Scientist: The target is the Ig-like domain of human follistatin-related protein 4: PEDRVSVTTVTVGLSTVLTCAVHGDLRPPIIWKRNGLTLNFLDLEDINDFGEDDSLYITKVTTIHMGNYTCHASGHEQLFQTHVLQVN

The starting nanobody, numbered sequentially, is: QVQLVESGGGLVQAGGSLRLSCAASGFTVSRHLTGWYRQAPGKQRELVAAILPNGRTDYADFVEGRFTISRGNAKNTVYLQMNSLSVEDTAVYYCATVIADRYGRAEHYWGQGTQVTVSS

Folding the sequences together gives this model.
């Protein structure tokens, strides 16, 4: 709850990770949205697949990656975290 | 506790090759995005190559197929094979990783860098 909204700032051209730190039962899938819409990898060329922990990896960050990324465990939509990605 | 130590830089003639190594400790390279970045004097630090936990790789456009990133998981080391080097590749090369804290916030860790100098 105290980390419901986090701001991540990344310099253009570098890489970052967004990780869902919501509490929940072990191993439910994590659902990611960008600006309220289910994340579509085809629209964000350098957002790569999830790792073992369903984190989002972004290489070669540009301003097109800026936005509000929300995540929650499947079936637990009330407990979500927001990452505000800012790009310098 | 997280440490990244680059090695393998040096002076090389144009057209030559170098292999950079990044020995990592305090984290497992196969579980985190790790990459090579470079910075020439007066320029911004820029991505050269990255390798993701699932093994996918990504390269800057200027690499043009000349460099290859790889990792040796048993040695917890990330490599950059650099071929067909030109004067434009002269820079300090840094290894870096990004690790999320317990709250999901990204933290970046950098090595001290290794100098690559390409002479004509």
């Amino acid at each position: 709850p105290e980390d419901r909204v986090s701001v991540t700032t990344v310099t253009v051209g570098l890489s970052t990770v967004l990780t869902c730190a919501v509490h929940g039962d072990l191993r439910p899938p994590i659902i990611w949205k960008r600006n309220g819409l289910t994340l579509n990898f085809l629209d964000l060329e350098d957002i790569n697949d999830f790792g073992e922990d369903d984190s989002l990896y972004i290489t070669k960050v540009t301003t097109i990656h800026m936005g509000n990324y929300t995540c929650h465990a499947s079936g637990h939509e009330q407990l979500f975290q927001t990452h505000v990605l800012q790009v310098n | 506790q997280v440490q990244l130590v680059e090695s393998g830089g040096g002076l090389v003639q144009a057209g030559g090759s170098l292999r950079l190594s990044c020995a990592a400790s305090g984290f497992t390279v196969s579980r985190h995005l790790t990459g090579w970045y470079r910075q020439a004097p007066g320029k911004q630090r820029e991505l050269v190559a990255a390798i993701l936990p699932n093994g996918r790789t990504d390269y800057a456009d200027f690499v043009e197929g000349r460099f290859t990133i790889s990792r040796g998981n048993a040695k917890n080391t990330v490599y950059l094979q650099m071929n067909s080097l030109s004067v434009e590749d002269t820079a300090v090369y840094y290894c870096a990783t990004v690790i999320a804290d317990r709250y999901g916030r990204a933290e970046h860790y950098w090595g001290q860098g290794t100098q690559v100098t390409v002479s004509s």

Colleague: All structures and binding outcomes here are computed, not measured.

Scientist: With L to V at position 33, is the nanobody predicted to bind less or more avidly?

Colleague: Far less avidly. L33, in CDR1, rests against target S15 and Y57. Valine may be too short to reach them, though the variant yields no reliable pose.

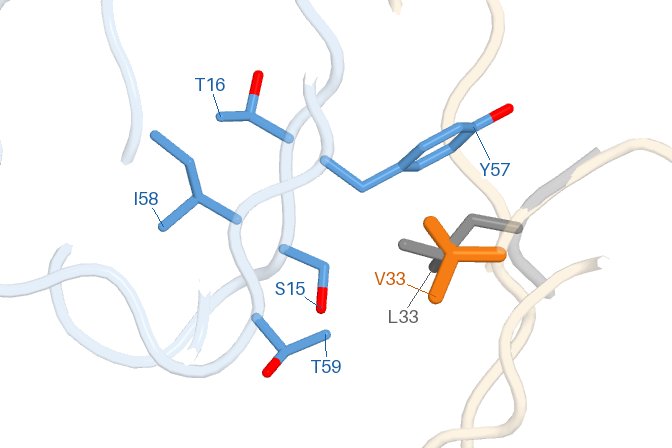
L to V at position 33, old side chain gray and new orange, with target S15 and Y57 in blue. Each close-up shows one of several predicted models, with close polar atoms joined by dashes; some don't hold up in repeat predictions, and the text doesn't count them.

Scientist: I only have budget for improvements. Does R to G at position 105 qualify?

Colleague: It doesn't; predicted binding is flat. This CDR3 arginine only grazes target S6, and glycine grazes target V7 and T8. Binder R56 and Y103 lose hydrogen bonds, apparently at little cost.

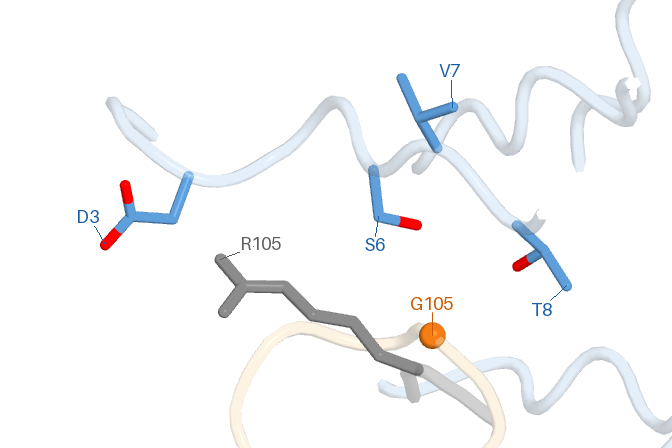
R to G at position 105, near target S6, V7 and T8.

Scientist: With A to K at position 50 and G to P at position 104, does it hold on as well?

Colleague: No, its predicted hold is far weaker. A50 lightly touches target T59, and G104 target T19, A21 and H83. The variant cannot be placed confidently; lysine might crowd the interface, or proline distort CDR3.

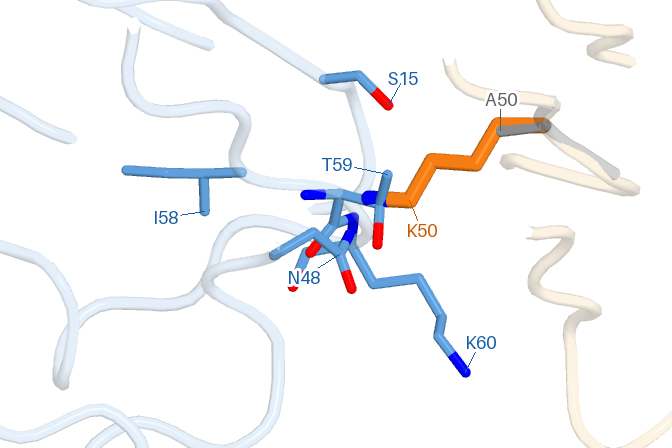
A to K at position 50, overlaid on the earlier pose, near target T59 and K60.

Scientist: How does Y to R at position 103 stack up?

Colleague: Roughly level in the predictions. Both residues hydrogen-bond to target Q81 through their backbone, which may explain the tolerance.

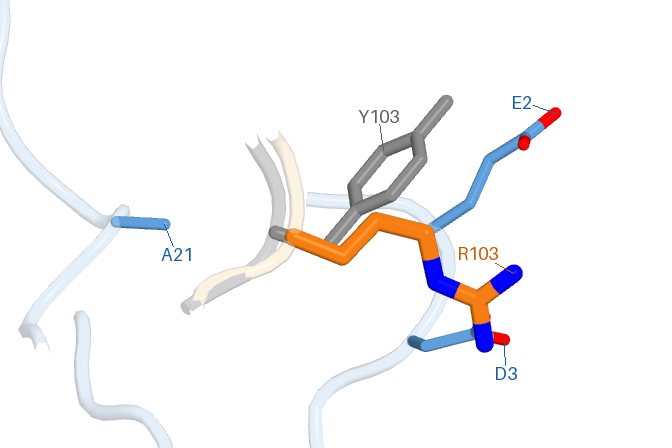
Y to R at position 103, near target E2, D3 and A21.

Scientist: True or false: H to Q at position 108 changes binding very little.

Colleague: False; predicted binding improves, making this the working design. Histidine hydrogen-bonds to the target's S15 backbone, whereas glutamine merely brushes target L14 and S15. Binder V98 gains packing against S15, and Y103 loses its backbone bond. These contacts don't clearly explain the gain.

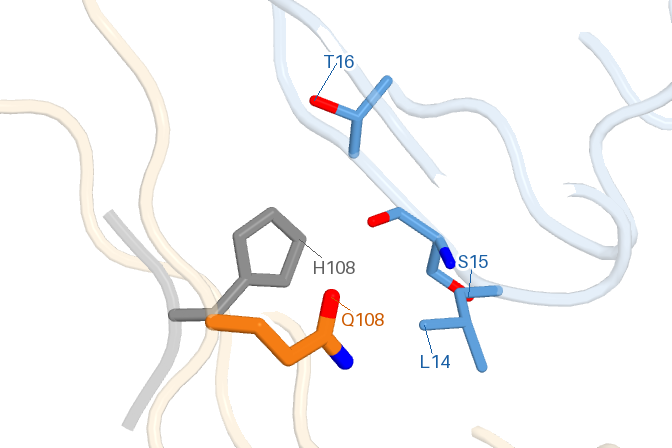
H to Q at position 108, near target L14 and S15.

Scientist: Where does R to G at position 56 stand relative to the working design?

Colleague: Level, as modelled, so R56 stays. Its slight contact with target N48 disappears. Binder L33, L47 and A50 gain packing on target T59, perhaps offsetting lost contacts with target K60.

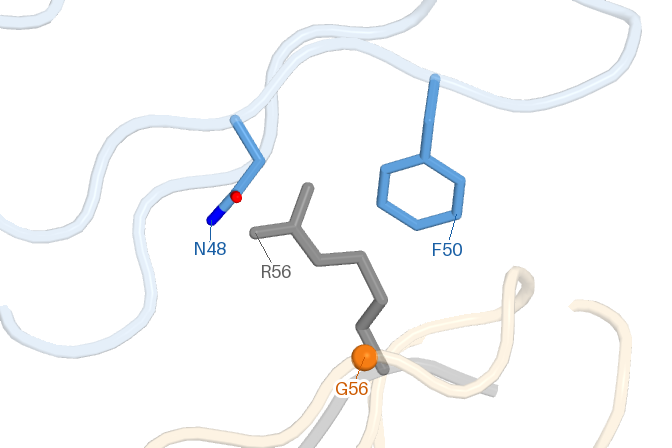
R to G at position 56, near target N48 and F50.

Scientist: Does R to M at position 56, with G to A at position 104, bind less or more avidly?

Colleague: Less avidly, by prediction. M56 packs against target F50, while A104's contacts stay light. Despite new packing on target T59, target K60 loses its salt bridge to binder D58 and contact with L47, and L52 leaves target N48. Those losses may add up.

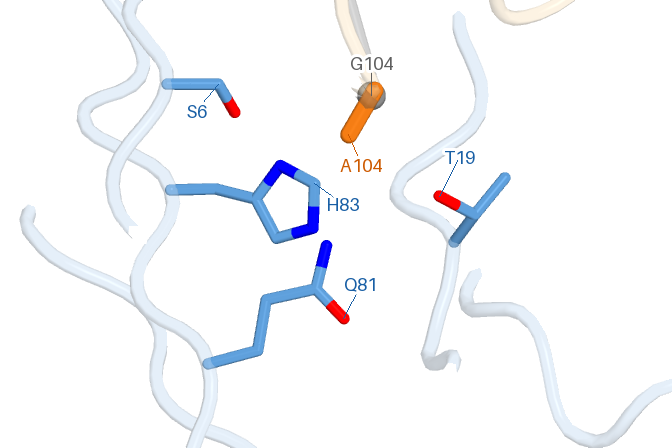
G to A at position 104, near target S6, T19, Q81 and H83.

Scientist: Does P to L at position 53, with R to E at position 105, earn a place in my budget?

Colleague: It doesn't; predicted binding drops sharply, with no dependable pose. P53 sits against target Y57, while R105 has no steady contact. Losing proline might unsettle CDR2, but the charge reversal could also contribute.

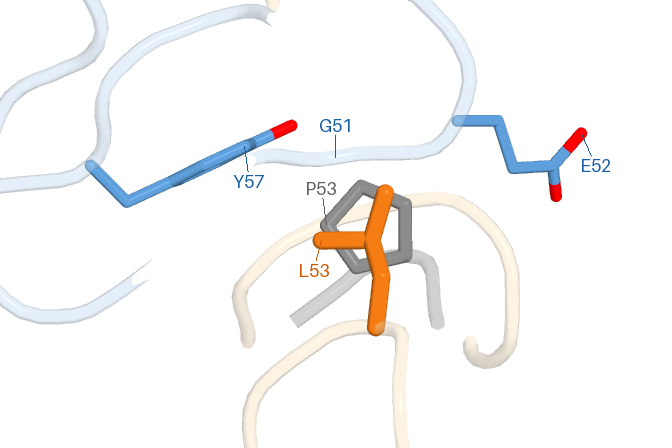
P to L at position 53, near target G51, E52 and Y57.

Scientist: With G to A at position 104 alone, does it still hold on?

Colleague: Yes, about as well in the model, so G104 stays. Alanine keeps the same glancing contacts and adds one with target Q81. That implicates M56, alone or in combination, in the earlier decline.

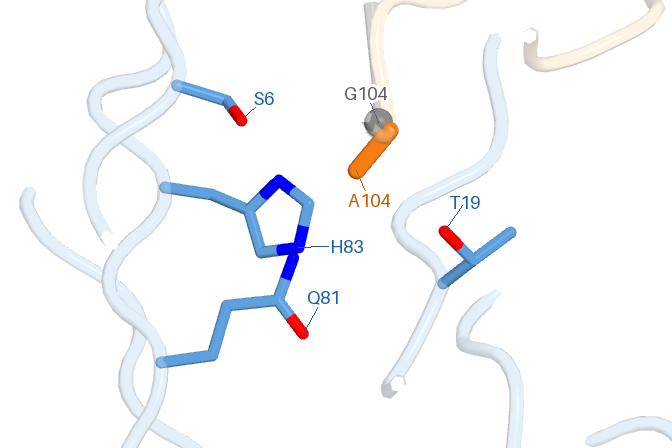
G to A at position 104, beside target T19 and Q81.

Scientist: How does D to L at position 58, with G to N at position 104, compare?

Colleague: It is predicted to fall far behind. D58 hydrogen-bonds to target T59 and forms a salt bridge with target K60; leucine only packs against T59. Binder L47 and Y59 also lose K60. N104 gains hydrogen bonds to target T19 and Q81, so I suspect the leucine, though neither substitution is isolated.

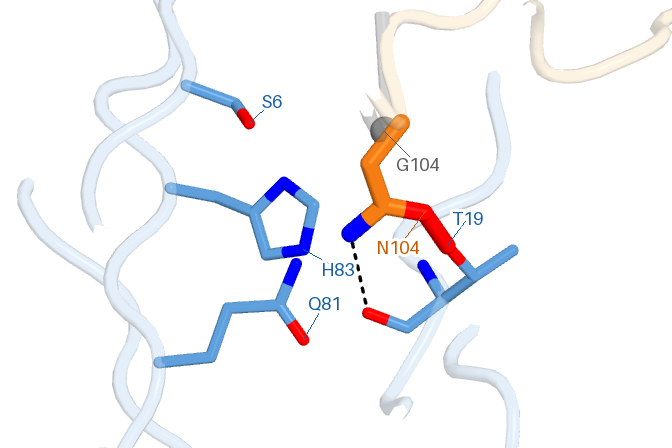
G to N at position 104, near target T19 and Q81.

Scientist: True or false: L to F at position 52, with E to S at position 107, makes little difference.

Colleague: False; predicted binding improves greatly, and both join the working design. L52 contacts target N48, F50 and Y57; the larger ring also reaches T59. Binder N54 gains a backbone-to-backbone hydrogen bond with target F50, and P53 meets target G51. Phenylalanine plausibly suits this aromatic patch. Position 107 makes no steady contact either way, but could contribute indirectly.

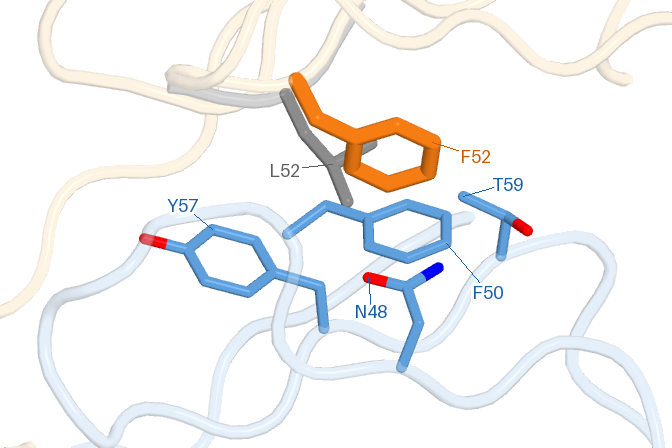
L to F at position 52, near target N48, F50, Y57 and T59.

Scientist: Where does Y to P at position 103 stand?

Colleague: Far behind the working design, as computed. Tyrosine only skims target R4 and Q81, and proline target S6. Since arginine is tolerated here, proline's backbone restriction may be the problem. The effect seems to reach CDR2, where N54 loses its bond to target F50.

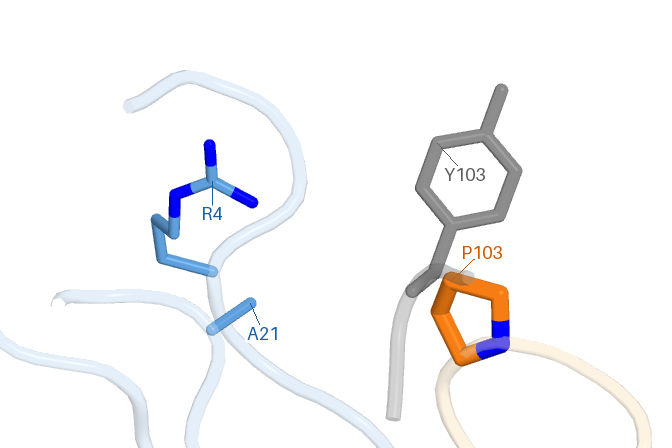
Y to P at position 103, near target R4 and A21.

Scientist: Is binding less or more avid with F to R at position 52 and R to E at position 56?

Colleague: Much less avid in the prediction, which gives no trustworthy pose. Both original residues lean on target F50. Charge at 52 may suit the aromatic patch poorly, and glutamate at 56 may add to the damage.

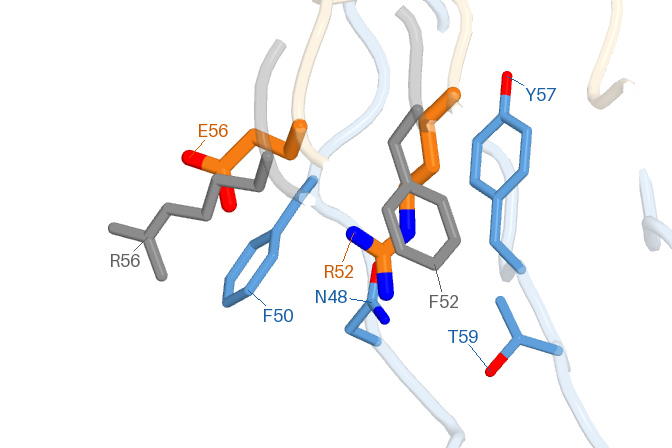
F to R at position 52 and R to E at position 56, near target F50 and Y57.

Scientist: Does A to Q at position 50, with R to W at position 56, qualify as an improvement?

Colleague: It doesn't; predicted binding goes down. Q50 trades a faint contact with target T59 for a hydrogen bond to target S15, and W56 lies against target F50 as arginine does. Binder L33 loses its packing on T59, so the extra bulk may shift the fit.

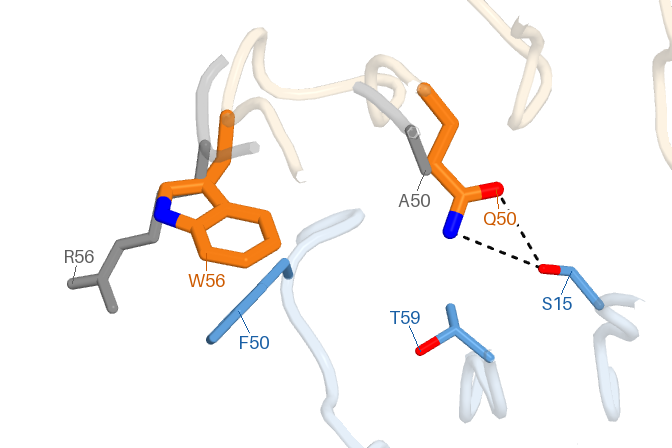
A to Q at position 50 and R to W at position 56, near target S15, F50 and T59.

Scientist: Does it hold on as well with G to T at position 104 and A to W at position 106?

Colleague: No, the expected hold is far weaker, with no clear pose. G104 is peripheral, but A106 nestles against target V17, where tryptophan may not fit. This step cannot separate the two.

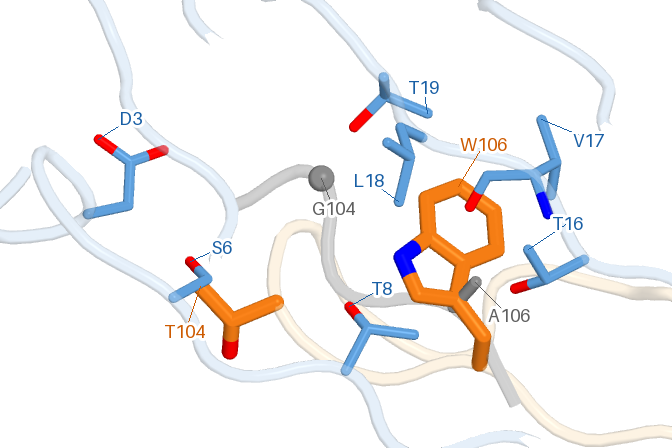
G to T at position 104 and A to W at position 106, near target V17 and T19.

Scientist: How does V to W at position 98, with A to S at position 100, stack up?

Colleague: Far behind on predicted binding. W98 keeps valine's contacts with target S15, T16 and V17 and hydrogen-bonds to the S15 backbone. S100 turns a light touch on target T19 into a hydrogen bond. Yet binder W110 loses target L14, and L33 loses target T59, suggesting that local gains displace useful packing.

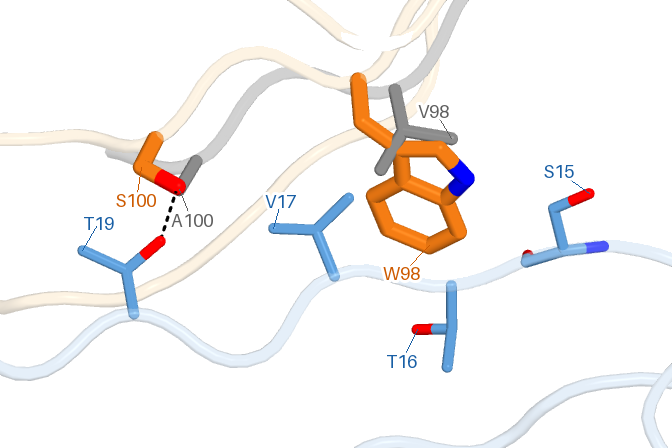
V to W at position 98 and A to S at position 100, near target S15, V17 and T19.

Scientist: True or false: F to P at position 52 changes binding very little.

Colleague: False; predicted binding deteriorates greatly. Proline keeps only target F50, losing N48, Y57 and T59. Binder P53 and N54 also lose contacts, so both the ring and the loop's shape probably matter.

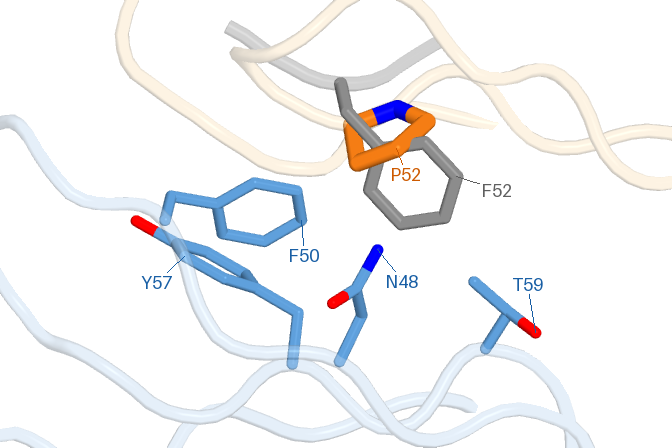
F to P at position 52, near target N48, F50, Y57 and T59.

Scientist: Where does G to Y at position 104 stand?

Colleague: Level in predicted binding, so it isn't kept. Tyrosine swaps faint contacts with target T19 and H83 for packing on target A21, suggesting spare room here.

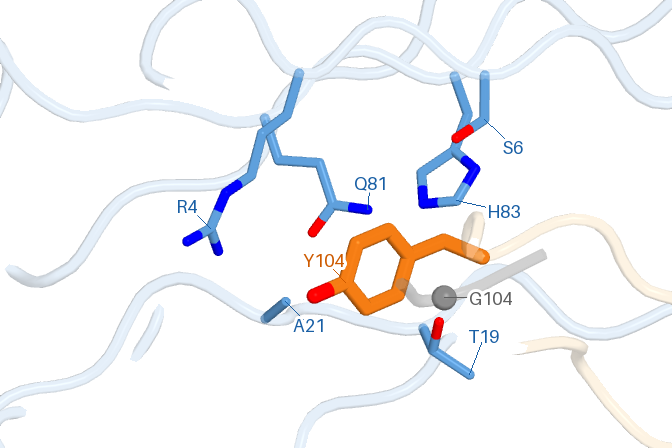
G to Y at position 104, near target T19, A21 and H83.

Scientist: Which design is best overall?

Colleague: The one with L to F at position 52, E to S at position 107 and H to Q at position 108. It has a confidently modelled interface and far better predicted binding than the start: QVQLVESGGGLVQAGGSLRLSCAASGFTVSRHLTGWYRQAPGKQRELVAAIFPNGRTDYADFVEGRFTISRGNAKNTVYLQMNSLSVEDTAVYYCATVIADRYGRASQYWGQGTQVTVSS

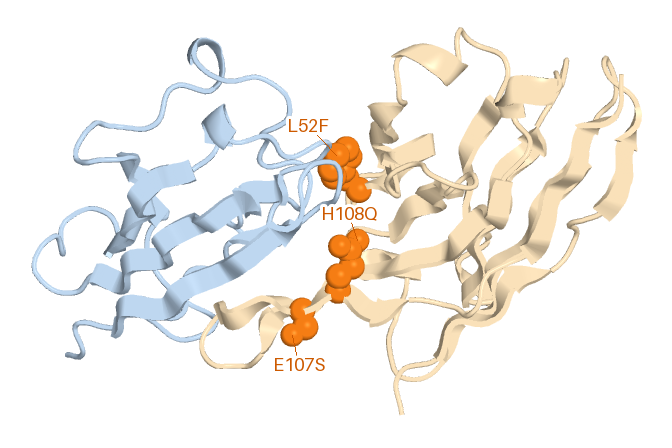
The final complex, target pale blue and binder pale orange, with changed side chains as orange spheres.

Scientist: What does this target want from a binder?

Colleague: The predictions favor an aromatic ring at binder position 52, against target N48, F50, Y57 and T59, supported by binder L33, P53 and N54. Target K60 pairs with the binder's acidic D58, hydrophobic L47 and Y59 backbone. Along target L14 to V17, the binder uses aromatic Y37 and W110 and compact V98 and A106, with glutamine preferred to histidine at 108.

The predictions disfavor shortening L33 and putting proline at 52 or 103. Charge at 52, loss of P53 or D58, and bulk at 50, 98 or 106 also look risky, though that evidence comes from paired substitutions. Preserving existing packing appears more valuable than adding hydrogen bonds.